# Fitting a helical minibinder to an ABM domain

The site on this target, an ABM domain-containing protein from Alphaproteobacteria, poses a problem of mixed chemistry. Its helices and strands present hydrophobic side chains beside charged and polar groups, and a binder has to cover the former without stranding the latter away from water.

The target sequence is: MGNYFISAGIELQQGADRTRAETELRRLVAETRHEPGCNFFEIRQNLQDPDKFTLWESWSDKDALAAHFEMPHTKAYLALNLTQVSYIEELSEIGTGEPGER

The starting design, an 88-residue minibinder, is: SSAKSKRKARKTLRKLRRKIRKLRRKIRKVRRKIRKNKGSKKLKKYIKKFRKLRRKLNAAQTYALYLAVIYFGAKSPEDIAALYAAGF

Structure prediction before any mutation:
Amino acid sequence: MGNYFISAGIELQQGADRTRAETELRRLVAETRHEPGCNFFEIRQNLQDPDKFTLWESWSDKDALAAHFEMPHTKAYLALNLTQVSYIEELSEIGTGEPGER
Amino acid sequence: SSAKSKRKARKTLRKLRRKIRKLRRKIRKVRRKIRKNKGSKKLKKYIKKFRKLRRKLNAAQTYALYLAVIYFGAKSPEDIAALYAAGF
């Protein structure tokens, strides 16, 4: 399998500036797309709660995603403390996951 | 993921655990100082320190969560607590 899929939810931190977070998340997307192990990295904003964002990601493997957290652009974003992670889901193509773990 | 990648991730998680514990202790200290210095000219100083520590804590916790998910089967922040209790 050459694809490792992630769906994650993040939320604006209490008291953080939403407009600043939107700007910085766009920058994170733009820079993350250039990482060698990134197949795609997309962020969308929740229409019912604009303080919530959904990340949709594909990486060549788990090590590529781990390397993403050592990149300067990732460290810079996290240091701003604009958002926090609500959930992380590891995903597969439909019907290719291990039995009994769905 | 390879056994080498898991060993590196375990080492990183142990470092992050130590950092997170240290940051939590510092945050508890600063919260007490904020309480004791309400109405003091020192209050702004302690609030600024509290926010700086919270920024470092968020970054460390986020990285730890992703490593635990990627390499050790975590699905939630409570699974990280179990990993740390097991000696990570």

Every structure and outcome here is a computer prediction, with no laboratory measurement behind it.

The binder engages mainly through its second helix, while S5 in its first helix hydrogen-bonds to target D63. Target residues are always labelled as such, and all others belong to the binder. Each variant is made from the baseline, the best design so far, and compared with it.

## The second helix opposite target L78 and N81

N58D changes an asparagine that rests against target N81 and hydrogen-bonds to it and to the backbone of target T83. The variant is a poorer predicted binder. D58 bonds to target Q13 and N81 but loses the backbone bond, perhaps because aspartate cannot donate a hydrogen bond as the amide can.

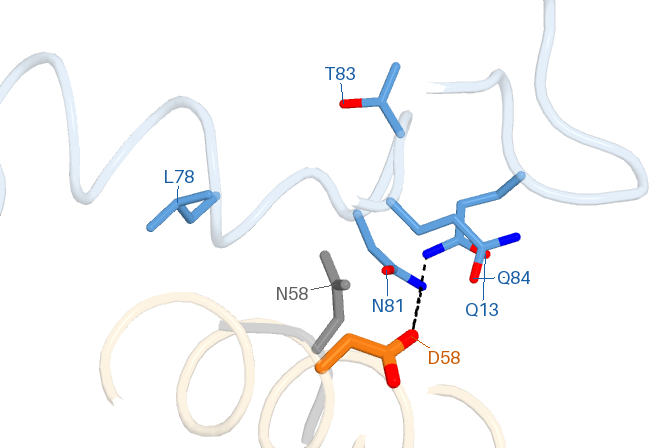
N58D is shown with the old side chain in gray, the new one in orange, and target Q13, N81 and T83 in blue. Here and below, any dashes link polar atoms that lie close in one sampled model; a bond that most other predictions lack is treated as absent in the text.

R55Y+A59F+T62F puts aromatic rings where R55 meets target N81 and where A59 and T62 meet target L78. Predicted binding is far poorer, and the binder cannot be placed reliably. Crowding is plausible, though no single substitution can be blamed.

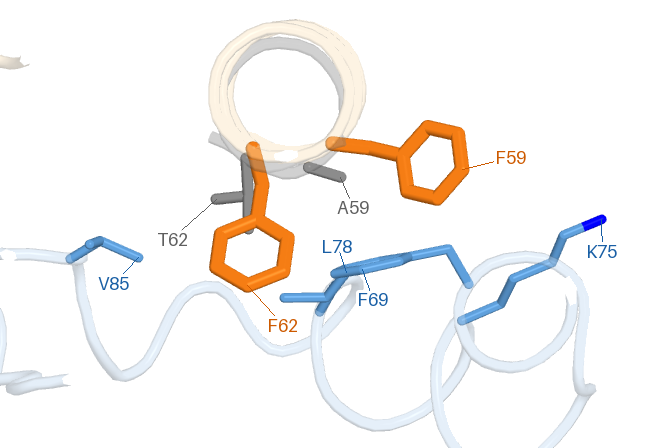
T62F and A59F appear with target F69, K75, L78 and V85.

A59Q lengthens the small side chain lying against target L78. This is neither a better nor a poorer predicted binder, so alanine stays. Q59 keeps that contact and bonds to the backbone of target K75, but N58 loses its bond to target N81, possibly offsetting the gain.

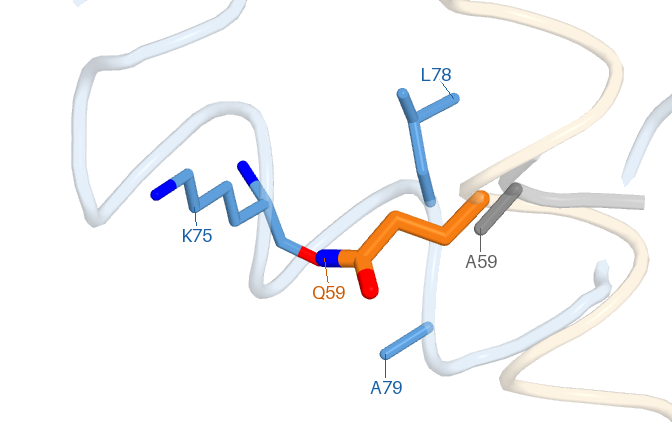
A59Q is drawn beside target K75, L78 and A79.

N58M replaces the amide bonded to target N81 and T83 with a nonpolar chain. The result is a poorer predicted binder. Methionine still touches target N81 but makes no hydrogen bonds, and Y66 loses contact with target L65. Packing alone seems insufficient at position 58.

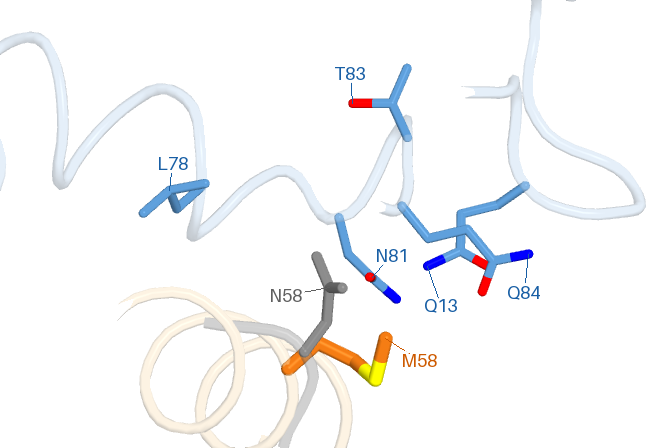
N58M is shown among target L78, N81, T83 and Q84.

## The patch around target L65 and I88

L65F+V69Y+I70V alters a hydrophobic cluster: binder L65 lies on target V85 and I88, V69 on target I88 and E90, and I70 on target K62, L65 and A66. It is a far poorer predicted binder, with no dependable model of the complex. The rings may fit badly, or the shorter valine may leave a gap.

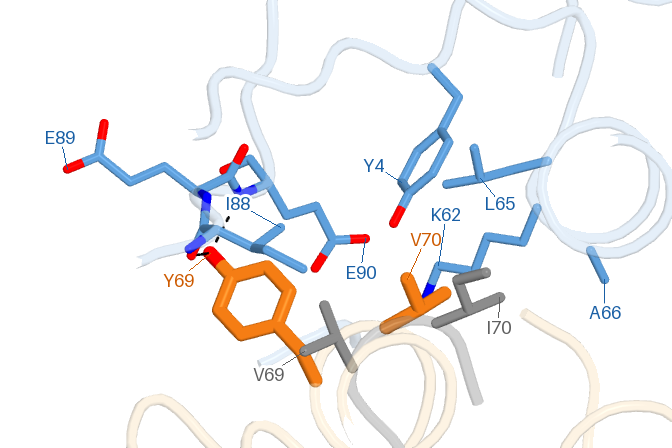
I70V and V69Y appear with target K62, L65, A66, I88 and E90.

V69N swaps the valine against target I88 and E90 for a polar residue of similar size. This alone makes a much poorer predicted binder, whose position is uncertain. An amide is probably an unsuitable cover for the hydrocarbon of target I88.

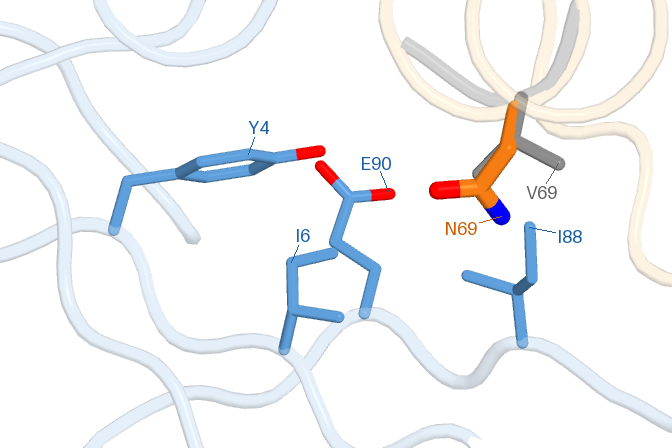
V69N is drawn with target Y4, I6, I88 and E90.

Y66R replaces the ring nestled among target L65, F69 and I88. Predicted binding is far poorer, and no clear binding arrangement emerges. These nonpolar neighbours likely suit an aromatic ring and offer little compensation for burying a charge. The starting design is still the baseline.

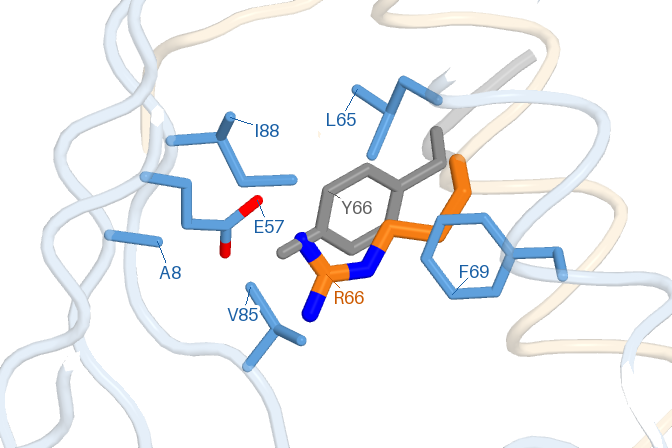
Y66R is shown amid target L65, F69, V85 and I88.

## Along target K75 to N81, and across to K62

A59L enlarges the alanine touching target L78 into a branched hydrocarbon. The variant is a better predicted binder and becomes the baseline. L59 reaches target K75 as well as target L78, while N58 gives up its bond to target N81 and bonds to the backbone of target L78. Since glutamine brings no gain here, added nonpolar contact probably matters more than length.

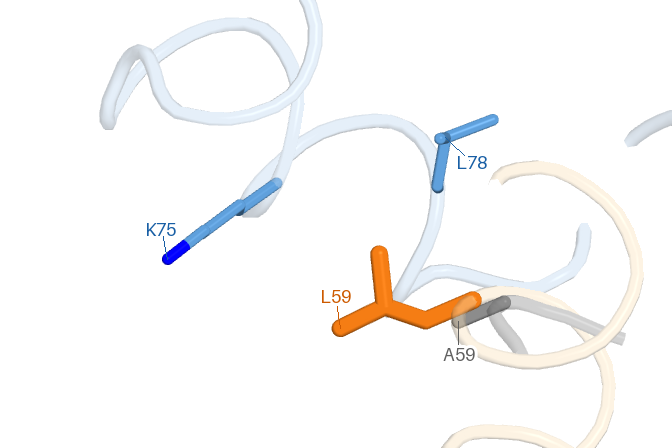
A59L appears beside target K75 and L78.

N58D now comes on the L59 background, where the asparagine touches target N81 and bonds to the backbone of target L78. Here it gives a far poorer predicted binder. D58 bonds to target N81 instead, and L59 loses target K75. A carboxylate cannot donate to a backbone carbonyl, which may unsettle this whole turn.

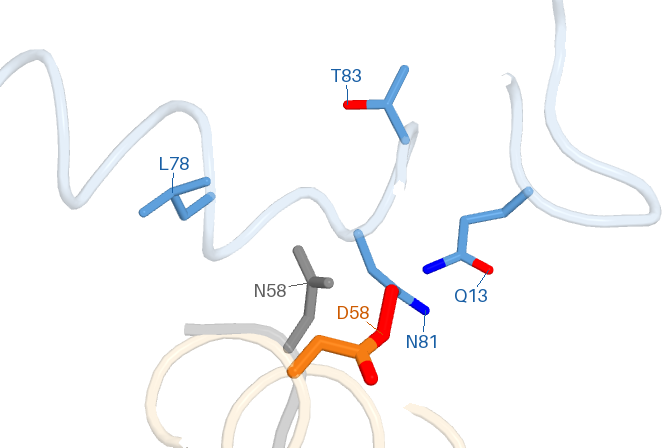
N58D is drawn with target Q13, L78, N81 and T83.

S1E+N58Q+V69H changes the terminal serine that grazes target K62, the asparagine at target L78 and N81, and the valine on target I88 and E90. A far poorer predicted binder results, without a trustworthy placement. The V69N result makes histidine a suspect, but the effects cannot be separated.

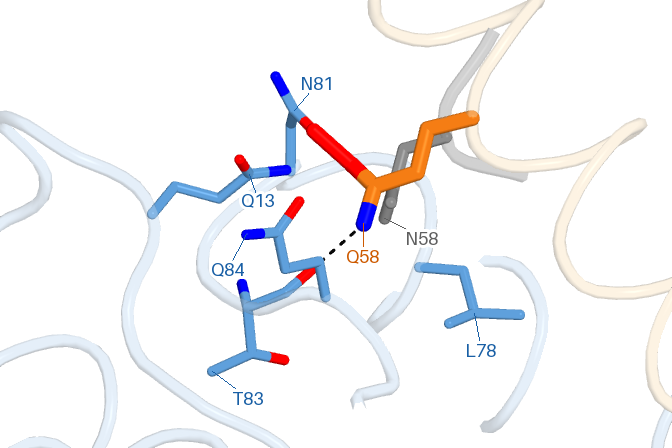
N58Q is shown near target L78, N81, T83 and Q84.

## Target F69 and the margins of the interface

F50L+R54K+Y63H involves F50, which has no lasting target contact, R54, which brushes target N81, and Y63, which lies against target F69 and E70 and bonds to the latter. This is a better predicted binder, and all three substitutions join the baseline. L50 and K54 remain peripheral, while H63 keeps only the contact with target F69. The contacts do not explain the gain or identify its source.

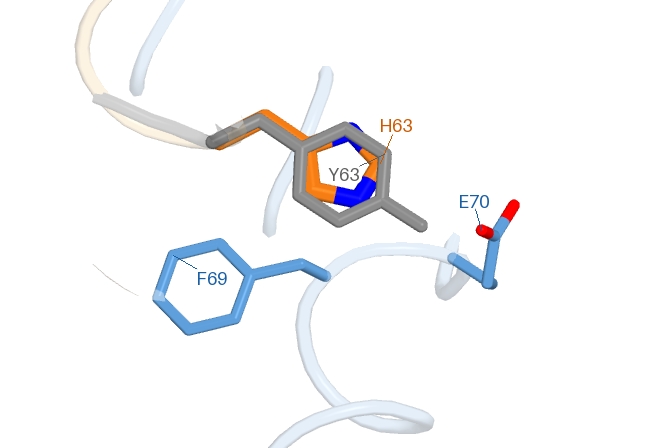
Y63H appears with target F69 and E70.

L43A trims a second-helix leucine that makes no consistent contact with the target. Predicted binding is essentially unchanged, and leucine stays. Alanine is equally uninvolved, which probably explains the indifference.

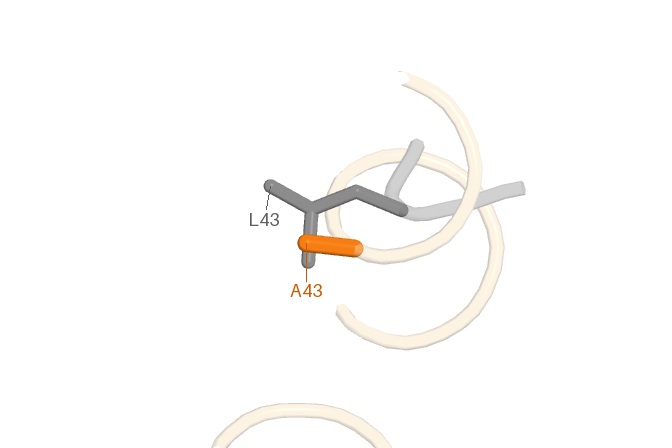
L43A is shown with no target residue near enough to draw.

R55G removes a side chain that, in this baseline, leans on target A79. The variant is a better predicted binder and is carried forward. G55 only skims target L78, A79 and N81. Shedding a bulky, charged group may let the neighbours settle, but the contacts give no clear reason, and glycine usually destabilizes helices.

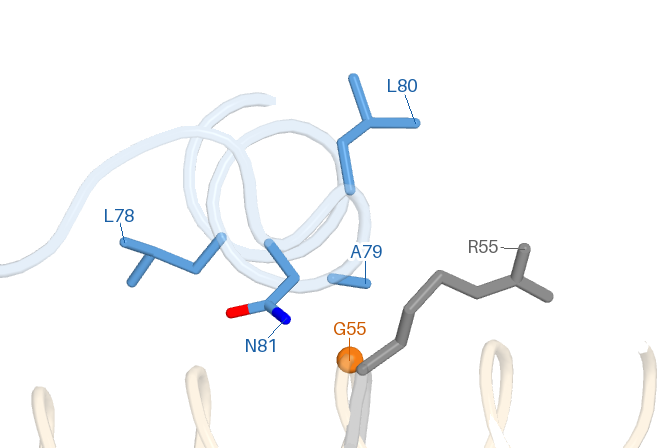
R55G is drawn beside target L78, A79, L80 and N81.

## Across the face of the second helix

T62W+H63Y+Y66E changes T62 on target L78, H63 on target F69, and Y66 among target L65, F69 and I88. It is a much poorer predicted binder. W62 spreads over target I10, F69, L78 and V85, and Y63 bonds to target E70. However, E66 touches only target A66 and F69, S5 loses its bond to target D63, and Y71 leaves target A66. As with Y66R, a charge in place of the ring may be costly, although this variant does not isolate it.

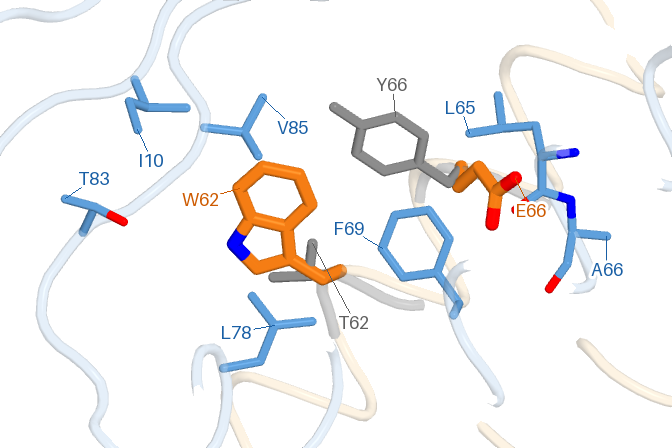
Y66E and T62W appear with target I10, L65, F69, L78 and V85.

G55W+L65F+V69Y adds rings at the glycine near target L78, A79 and N81, the leucine on target V85 and I88, and the valine on target I88 and E90. Predicted binding is far poorer, and the complex is ill defined. L65F and V69Y also occur together in an earlier, similarly poor variant, suggesting that the target's strands accommodate this pair badly.

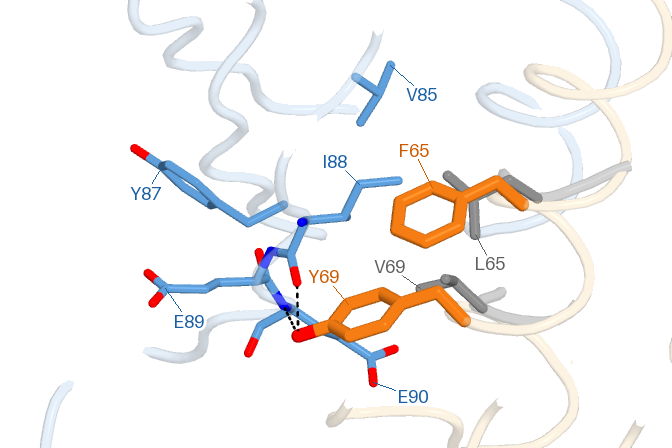
V69Y and L65F are shown with target V85, I88 and E90.

N58H puts an imidazole in place of the amide that touches target N81 and bonds to the backbone of target L78. It is a comparable predicted binder, so the baseline keeps asparagine. H58 contacts target L78, N81 and Q84 and bonds to the backbone of target T83. Unlike aspartate or methionine, histidine can donate a hydrogen bond, which may be why it is tolerated.

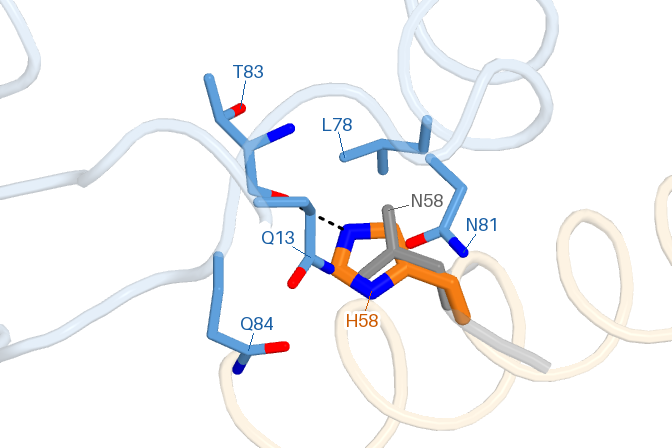
N58H is drawn among target L78, N81, T83 and Q84.

N58D+L65F+V69R changes that same asparagine, the leucine on target V85 and I88, and the valine on target I88 and E90. The outcome is a poorer predicted binder. D58 touches target N81 with no backbone bond, and F65 keeps target I88 but loses target V85. R69 lies against target I88 and bonds to its backbone, while Y71 gains contact with target K62. These additions may soften the losses, with arginine's long stem perhaps standing in for valine.

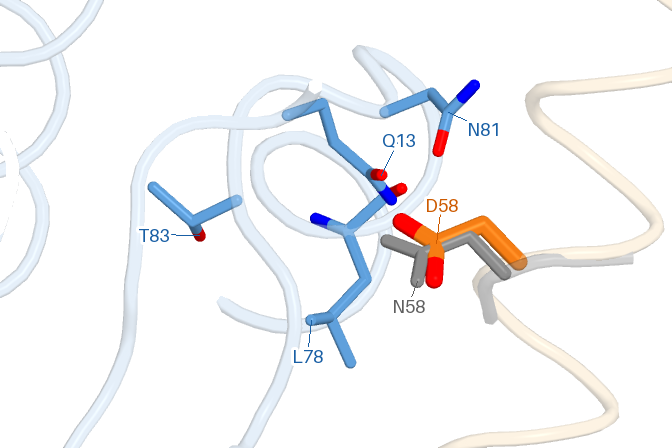
N58D appears near target Q13, L78, N81 and T83.

## The interface as a whole

The best design carries F50L+R54K+R55G+A59L+Y63H and is a far better predicted binder than the start.

Its sequence is: SSAKSKRKARKTLRKLRRKIRKLRRKIRKVRRKIRKNKGSKKLKKYIKKLRKLKGKLNLAQTHALYLAVIYFGAKSPEDIAALYAAGF

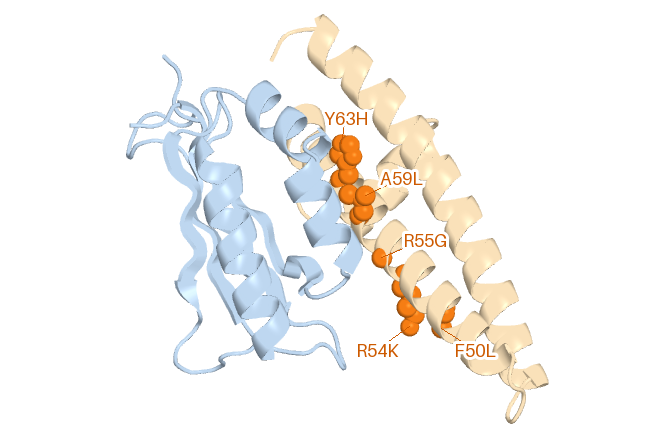
The final complex has the target in pale blue and the binder in pale orange, with orange spheres marking side chains that differ from the start.

The predictions favor a helix with a closely fitted hydrophobic face: aromatic Y66 among target L65, F69 and I88, and aliphatic residues at binder positions 65, 69 and 70. Leucine at 59 extends this face over target K75 and L78, alongside T62.

Around it, they favor a neutral hydrogen-bond donor at 58, asparagine or histidine, that reaches the target backbone, and glycine over arginine at 55. Histidine at 63 sits acceptably on target F69 with no bond to target E70. S5 and Y71 bond to target D63, though neither is tested by substitution.

The predictions argue against charge at 66, asparagine at 69, aspartate or methionine at 58, and several new aromatic rings at once on the contact face.